Side chains at a nanobody interface with a Nocardioides lipoprotein

The target is a lipoprotein from Nocardioides simplex, possibly a single domain of it, and the binder is a nanobody of 116 residues. Every structure and every change in binding described here comes from prediction, not measurement.

Target sequence: MTVTTRRSGLRNAALLLAFSALAAGCAGNDEEATVAGATVLIATGALDGESDVMVSGVVEKIGDCLGIKVEQTTYPLIWPRDAKVEDARVSLDDTSFGIGDELSGGGAFLPEPYPSQAPDIPEGCRSATGEVVLLSQLK

Starting design: QVQLVESGGGLVRTGGSLRLSCAASGSISSNSIWKWYRQAPGLQREWIATIVSSNLQFYASSVEGRFTGSRENEETVYLYLNNLEPEDTAVYYCEVRDLSKGVSYWGQGTQVTVSS

Here is the predicted structure of the unmutated complex.
Amino acid sequence: MTVTTRRSGLRNAALLLAFSALAAGCAGNDEEATVAGATVLIATGALDGESDVMVSGVVEKIGDCLGIKVEQTTYPLIWPRDAKVEDARVSLDDTSFGIGDELSGGGAFLPEPYPSQAPDIPEGCRSATGEVVLLSQLK
Amino acid sequence: QVQLVESGGGLVRTGGSLRLSCAASGSISSNSIWKWYRQAPGLQREWIATIVSSNLQFYASSVEGRFTGSRENEETVYLYLNNLEPEDTAVYYCEVRDLSKGVSYWGQGTQVTVSS
Repeated sequence: MTVTTRRSGLRNAALLLAFSALAAGCAGNDEEATVAGATVLIATGALDGESDVMVSGVVEKIGDCLGIKVEQTTYPLIWPRDAKVEDARVSLDDTSFGIGDELSGGGAFLPEPYPSQAPDIPEGCRSATGEVVLLSQLK
Repeated sequence: QVQLVESGGGLVRTGGSLRLSCAASGSISSNSIWKWYRQAPGLQREWIATIVSSNLQFYASSVEGRFTGSRENEETVYLYLNNLEPEDTAVYYCEVRDLSKGVSYWGQGTQVTVSS
């Protein structure tokens, strides 16, 4: 059951108790968007520029997260804030991606401790190197 | 084989500033990513900055707002250290990952010492 509102008008009608979806959204029970059961990681801050560094790979799962396989290593993949998850795919600009699709764009490899633009990375999604790939734009 | 050379370290007082340089002694592809790390005595090496382009850099929270990186050209990056504190005392290292070759190069480090 969802959060209870205890305000106004109804008092107990629907109540109970369902509180503050926003608090729930922060506490690791975020009903986050998924692709084929994998959590899609979305940047928490805007990027001020584009990357001159090209990252290319294949969209794959890494643990319970959506990632990208670059050569022999799969990394958690952080999508720009304007990415959307619809119909079990990630849409960005006019392009849509699912597991197995090739992706190429400007990006960065970021080790721990992750910068403020990165969301929390679940422990089960950690790459072999501890790095994540952040996508800044498609190319 | 490419070698990286860090320079610009030294002794400064709390609140002081330094500019570190990292220069490659060979060809690095344009598709490369540059990072700065530091290692304080008795601690593990920690990442502090990733320089992707002149307009896109990422920083660890411990240095964000005080350190600024810039890319001079394909073979040289800088790290400006401002408002230094004794806790910033460390050997500073750079790494470049050449994505076209799939390899990383590391420097030998430059010492930064911040006195009270």

Residues are numbered sequentially along each chain, not by an antibody scheme. The starting design meets target strands and loops with all three of its binding loops, CDR1, CDR2 and CDR3. In CDR2, F58 lies among target L47, L110, P115, Q117 and L134, and T50 rests on target L110, while V52, S53 and L56 follow the target loop from G49 to V53. In CDR1, N31 meets target M54, and I33 meets target V53 and A108. Binder K35 and R97 both form salt bridges with target E131, and binder L99 lies against target V53 and F109. Framework residue W47 covers target P111, P113 and P115.

Each mutant is made from, and compared with, the parent sequence, meaning the best design so far.

1. Note on S32→V with F58→L: predicted binding goes down sharply. In the parent sequence, S32 in CDR1 only grazes target V53, whereas F58 fills a largely nonpolar patch around target L47, L110, P115 and L134. The mutant cannot be placed reliably on the target. Leucine may be too small to replace the aromatic ring, though the substitutions are not tested separately.

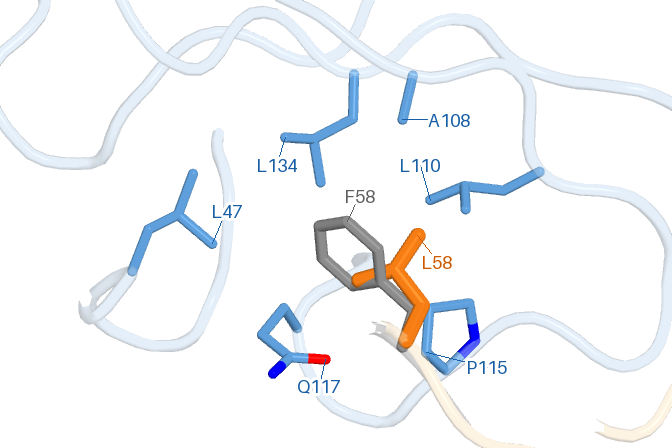
Binder F58→L, laid onto the parent pose near target L47, L110, P115 and L134, with the old side chain gray, the new one orange and target residues blue. These views use one predicted model apiece and draw its polar contacts as dashes; a bond that most other predictions lack is treated as absent in the text.

2. T50→S leaves the nanobody a much weaker predicted binder. T50 in CDR2 rests against target L110, and the serine version has no dependable pose. Serine keeps the hydroxyl but lacks threonine's methyl group, which may be needed to touch the leucine or to hold CDR2 in shape.

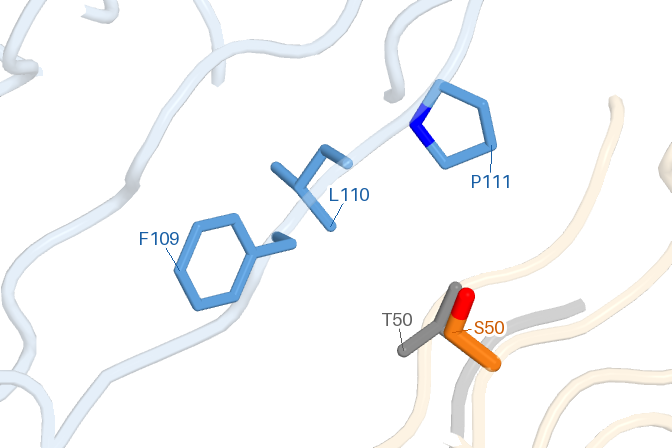
Binder T50→S beside target F109, L110 and P111.

3. Let's talk about R97→Y with L99→R. The pair is predicted to help binding, and the mutant becomes the parent sequence. Within CDR3, the salt bridge to target E131 passes from position 97 to R99, which also lies against target F109, while Y97 settles on target P111 and E131. The pose shifts: binder K35 gains hydrogen bonds to the target backbone at P111 and P113, binder I33 trades target V53 and A108 for P111, and binder N31 loses its hydrogen bond to target M54. The benefit plausibly comes from keeping a charge pair while adding an aromatic ring against proline.

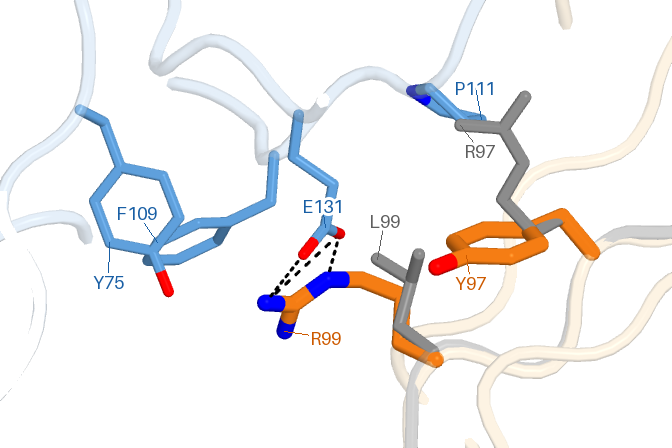
Binder R97→Y and L99→R near target Y75, F109, P111 and E131, with the old binder laid onto the new pose.

4. Here S53→L lowers predicted binding. S53 in CDR2 only brushes target E50, S51 and D52. Leucine makes fuller contact with target S51, but binder L56 loses its contacts with target S51 and S136. A bulky side chain beside this polar loop appears to gain its contact at a neighbor's expense.

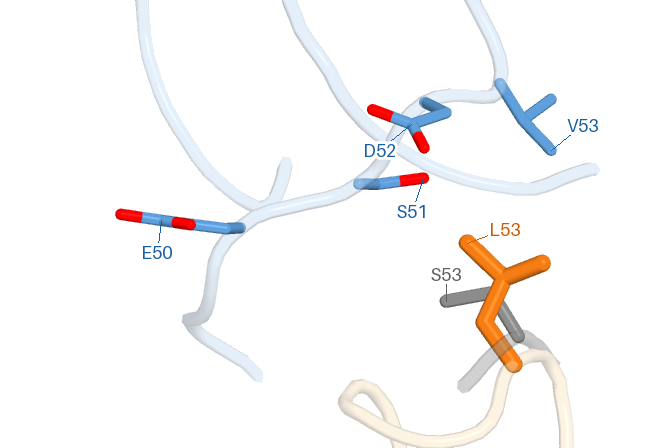
Binder S53→L beside target E50, S51, D52 and V53.

5. T50→L with L56→R, within CDR2 of the binder, strongly disfavors predicted binding. In the parent sequence, T50 now sits at the fringe of target L110 and P115, and L56 lies on target G49, S51 and S136. No trustworthy pose emerges for the mutant. Both replacements are larger and may crowd the interface, and the nearby acidic target residues are apparently not enough for arginine to rescue the pair.

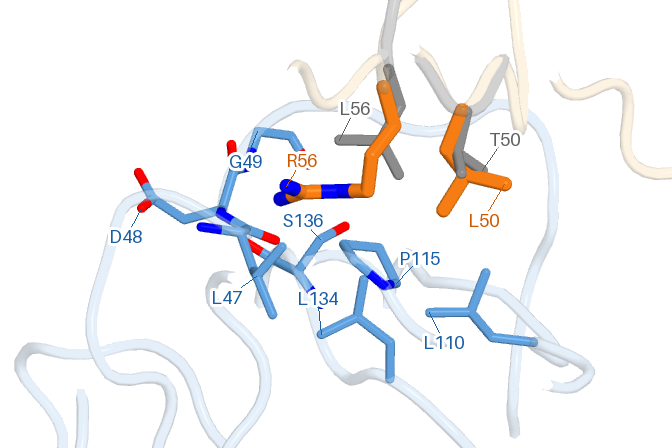
Binder T50→L and L56→R, laid onto the parent pose near target D48, G49, L110, P115 and S136.

6. K35→F with R99→Y in the binder: predicted to be a far poorer binder than the parent sequence. K35 in CDR1 donates hydrogen bonds to the target backbone at P111, E112 and P113, whereas phenylalanine merely rests on P111. Binder Y99 still touches target F109 and E131 but cannot form the salt bridge, and the pose shifts. Aromatic packing seems a poor exchange for these polar interactions, although the loss cannot be divided between the two sites.

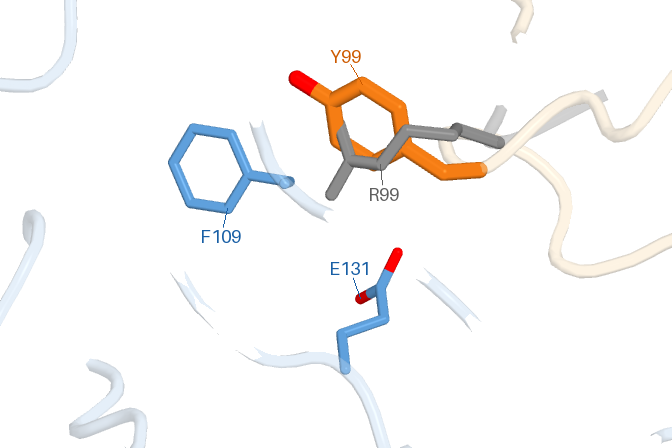
Binder R99→Y near target F109 and E131, with the old binder laid onto the new pose.

7. Note on S53→T with L56→P: computed binding goes down steeply. The parent's S53 skims target E50 to D52, and its L56 contacts target G49, S51 and S136. The mutant's placement is too uncertain to give new contacts. Proline restricts the backbone and threonine branches close to it, so either could distort CDR2.

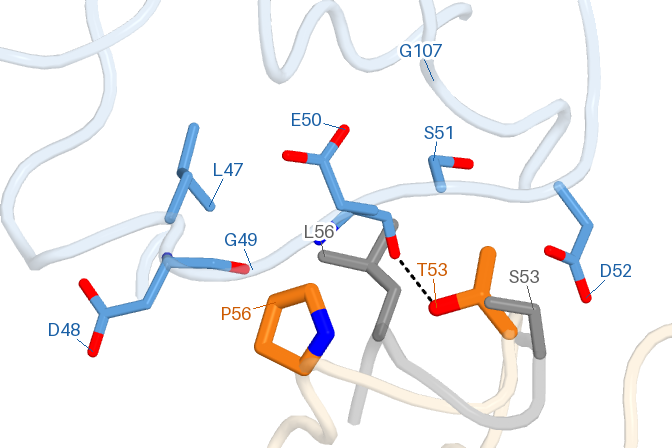
Binder S53→T and L56→P beside the target stretch from L47 to D52.

8. Q57→R leaves the nanobody about as good a predicted binder as before. Neither glutamine nor arginine at this CDR2 position makes a lasting contact with the target, which probably explains why the added charge matters so little. The substitution is not carried forward.

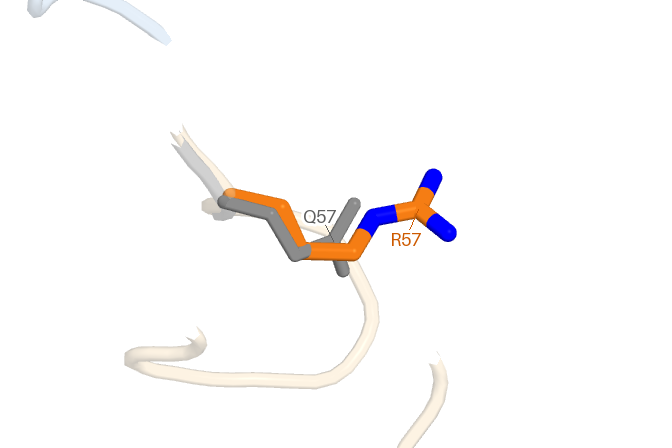
Binder Q57→R, with no target residue close enough to be drawn.

9. Let's talk about S53→Y with R99→M. The pair is predicted to hurt binding badly. Tyrosine puts a large ring where serine only skirts target E50 to D52, and methionine removes the charge that pairs with target E131. Crowding and a lost salt bridge are both reasonable explanations, but the mutant gives no reliable pose in which to check them.

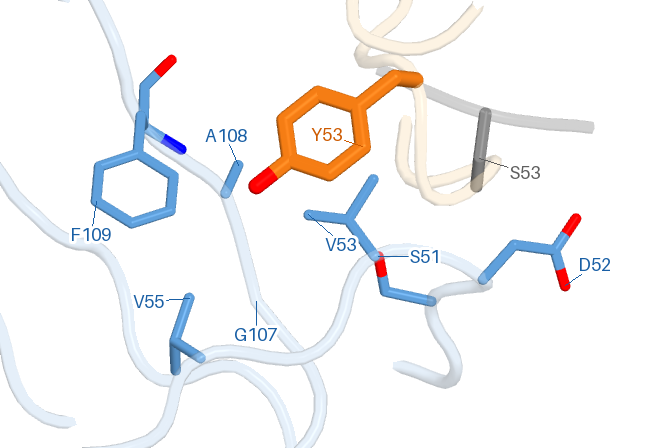
Binder S53→Y, laid onto the parent pose near target S51, D52, V53 and A108.

10. Here S53→G raises predicted binding, and the mutant becomes the parent sequence. Glycine itself has only glancing contact with target D52 and V53, so the gains lie elsewhere. The backbone of binder S54 now hydrogen-bonds to target D52, binder N55 pairs backbone to backbone with target E50, and binder N31 reaches target V53. In exchange, binder I33 and K35 lose their packing and hydrogen bond, respectively, with target P111, and binder L56 leaves target G49. Glycine's small size and flexibility probably let CDR2 fit the target loop more closely.

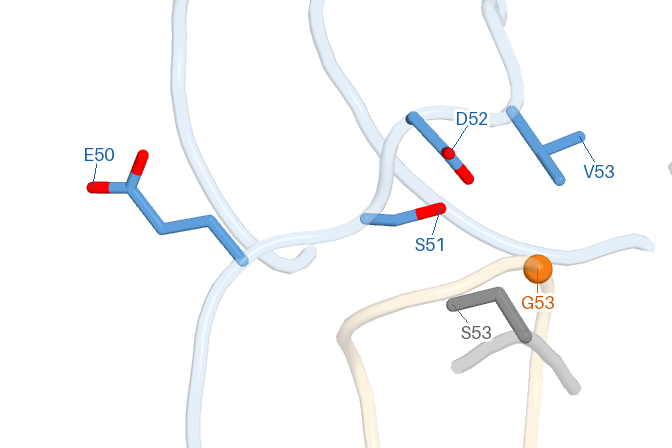
Binder S53→G beside target E50, S51, D52 and V53.

11. K35→G with R99→M, within the binding region, strongly disfavors modelled binding. Glycine gives up the lysine's hydrogen bond to the backbone of target P113. Methionine preserves packing with target F109 and E131, but loses the salt bridge and the hydrogen bond that R99 now makes to target Y75. Binder L56 regains target G49, while binder N31 loses target V53. As in mutant 6, packing survives at position 99 while polar bonds vanish at both sites, which suggests that those bonds matter.

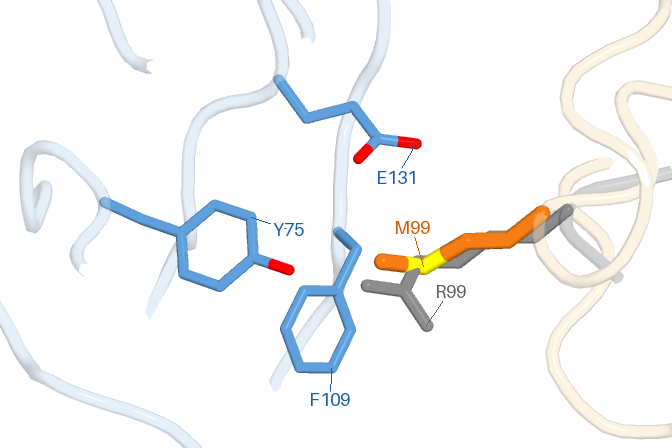
Binder R99→M beside target Y75, F109 and E131.

12. L56→H with Y97→R in the binder: expected to be a much poorer binder than the parent sequence. The parent's L56 lies against target S51 and S136, and its Y97 against target P111. The mutant cannot be positioned with any certainty. Histidine may fit the leucine's space badly, or restoring arginine at 97 may cost the ring contact and put a second positive charge too near binder R99.

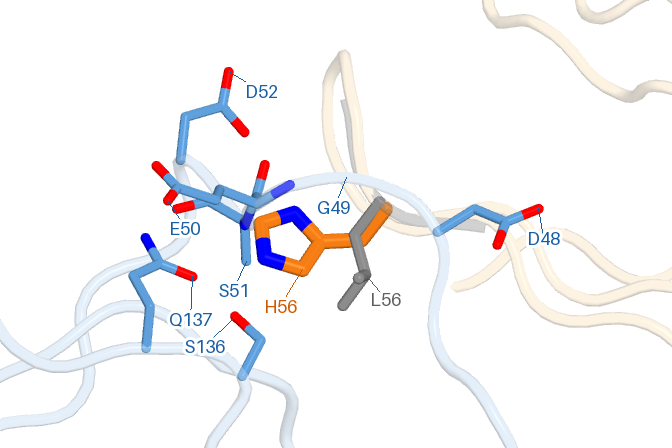
Binder L56→H, laid onto the parent pose near target G49, E50, S51 and S136.

13. Note on Q57→R with R99→L: predicted binding falls a long way, and no convincing pose is found. Binder Q57 by now has a backbone-to-backbone hydrogen bond with target D48, which arginine could in principle keep. Leucine cannot reproduce the bonds from R99 to target Y75 and E131. Since Q57→R alone is neutral in mutant 8, albeit on an earlier parent sequence, R99→L is the likelier cause.

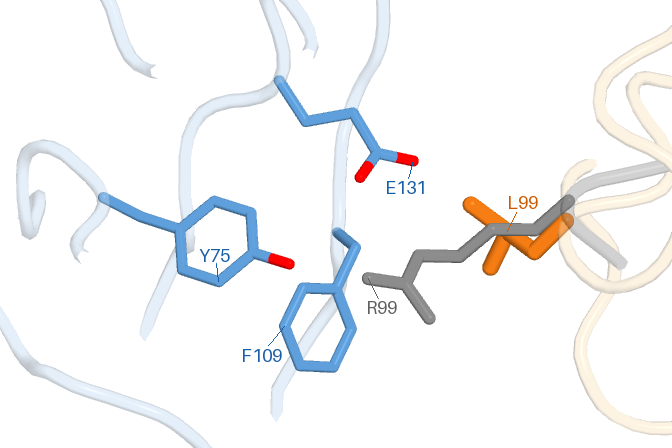
Binder R99→L, laid onto the parent pose near target Y75, F109 and E131.

14. S54→W leaves the nanobody a roughly equal predicted binder. This CDR2 position keeps its backbone hydrogen bond to target D52, while the serine's side-chain hydrogen bond gives way to tryptophan packing on the same residue. The two effects appear to cancel, and the parent sequence stays as it is.

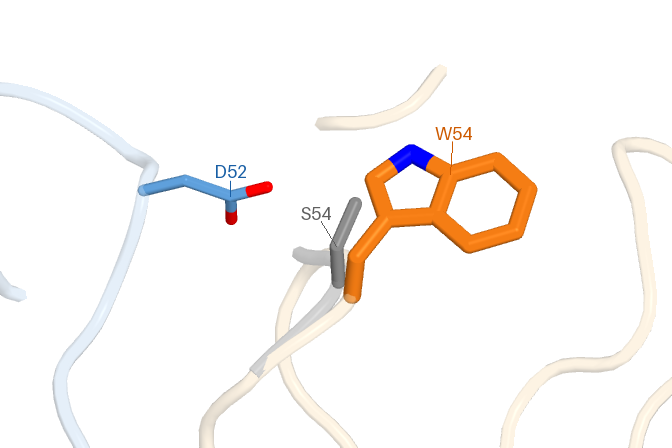
Binder S54→W beside target D52.

15. Let's talk about I33→L with S54→W. Together they are predicted to help binding, and both enter the parent sequence. I33 in CDR1 only grazes target A108 to P111, whereas leucine, branching farther from the backbone, seats itself on target L110. Binder W54 behaves as in mutant 14. Binder N31 loses target V53, and binder F58 gives up target L110. Because S54→W alone is neutral on the same parent, the gain probably belongs to I33→L, though the two could cooperate.

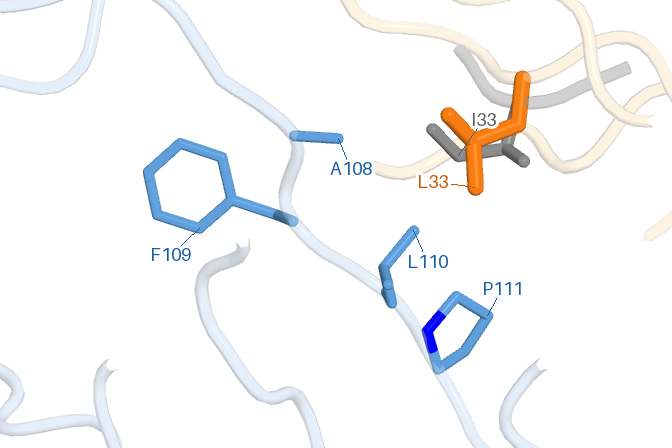
Binder I33→L beside target A108, F109, L110 and P111.

16. Here S30→R with Y59→I lowers computed binding. Position 30 in CDR1 stays marginal, brushing target D52 instead of V53, and position 59 in CDR2 keeps its backbone hydrogen bond to target Q117. Binder Q57 gains packing with target D48, and binder F58 regains target L110 as binder L33 loses it. That exchange may undo the benefit of the leucine.

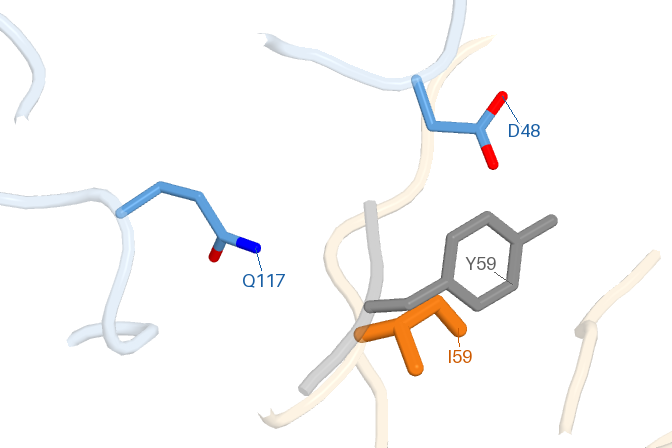
Binder Y59→I near target D48 and Q117.

17. Y59→L, within the binding region, disfavors predicted binding. The backbone bond to target Q117 again survives, and binder Q57 gains packing and a hydrogen bond with target D48, yet binder L33 again comes away from target L110. With both aliphatic replacements showing this pattern, tyrosine may support the fit indirectly. Its own contacts do not explain the result.

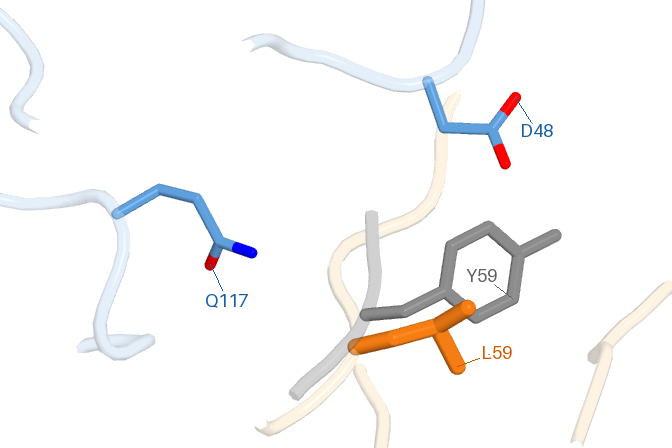
Binder Y59→L near target D48 and Q117.

The best design overall is mutant 15, which carries I33→L, S53→G, S54→W, R97→Y and L99→R. It is predicted to bind far better than the starting design, and its interface is modelled with confidence.

Final design: QVQLVESGGGLVRTGGSLRLSCAASGSISSNSLWKWYRQAPGLQREWIATIVGWNLQFYASSVEGRFTGSRENEETVYLYLNNLEPEDTAVYYCEVYDRSKGVSYWGQGTQVTVSS

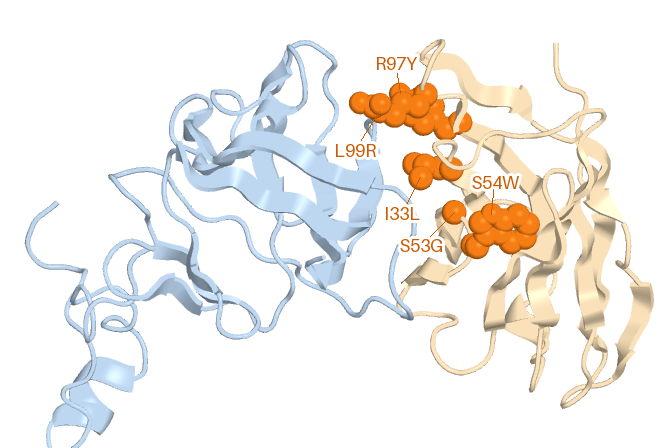
The whole final complex, with the target pale blue, the binder pale orange and the side chains that differ from the start as orange spheres.

The predictions favor a binder whose CDR2 backbone lies closely along the target's acidic loop, with binder W54, N55 and Q57 hydrogen-bonding to target D52, E50 and D48, respectively. Glycine is the best residue tried at binder position 53, while position 54 accepts serine or tryptophan. Nonpolar side chains surround these bonds: binder F58 on target L47, P115, Q117 and L134, binder L56 on target S51 and S136, binder V52 on target V53 and A108, binder W47 on target P115, and binder L33 on target L110. In CDR3, the favored pair is tyrosine at 97, against target P111 and hydrogen-bonded to E131, and arginine at 99, which lies on target F109 and bonds to target Y75 and E131.

On the binder, the predictions argue against bulk at 53, serine in place of T50, and aliphatic replacements for Y59. They also disfavor every mutant that replaces K35, L56, F58, Y97 or R99, although that evidence comes from paired substitutions, and K35 is not among the final design's main contacts. A new contact is most promising when it leaves the CDR2 fit and the salt bridge to target E131 intact.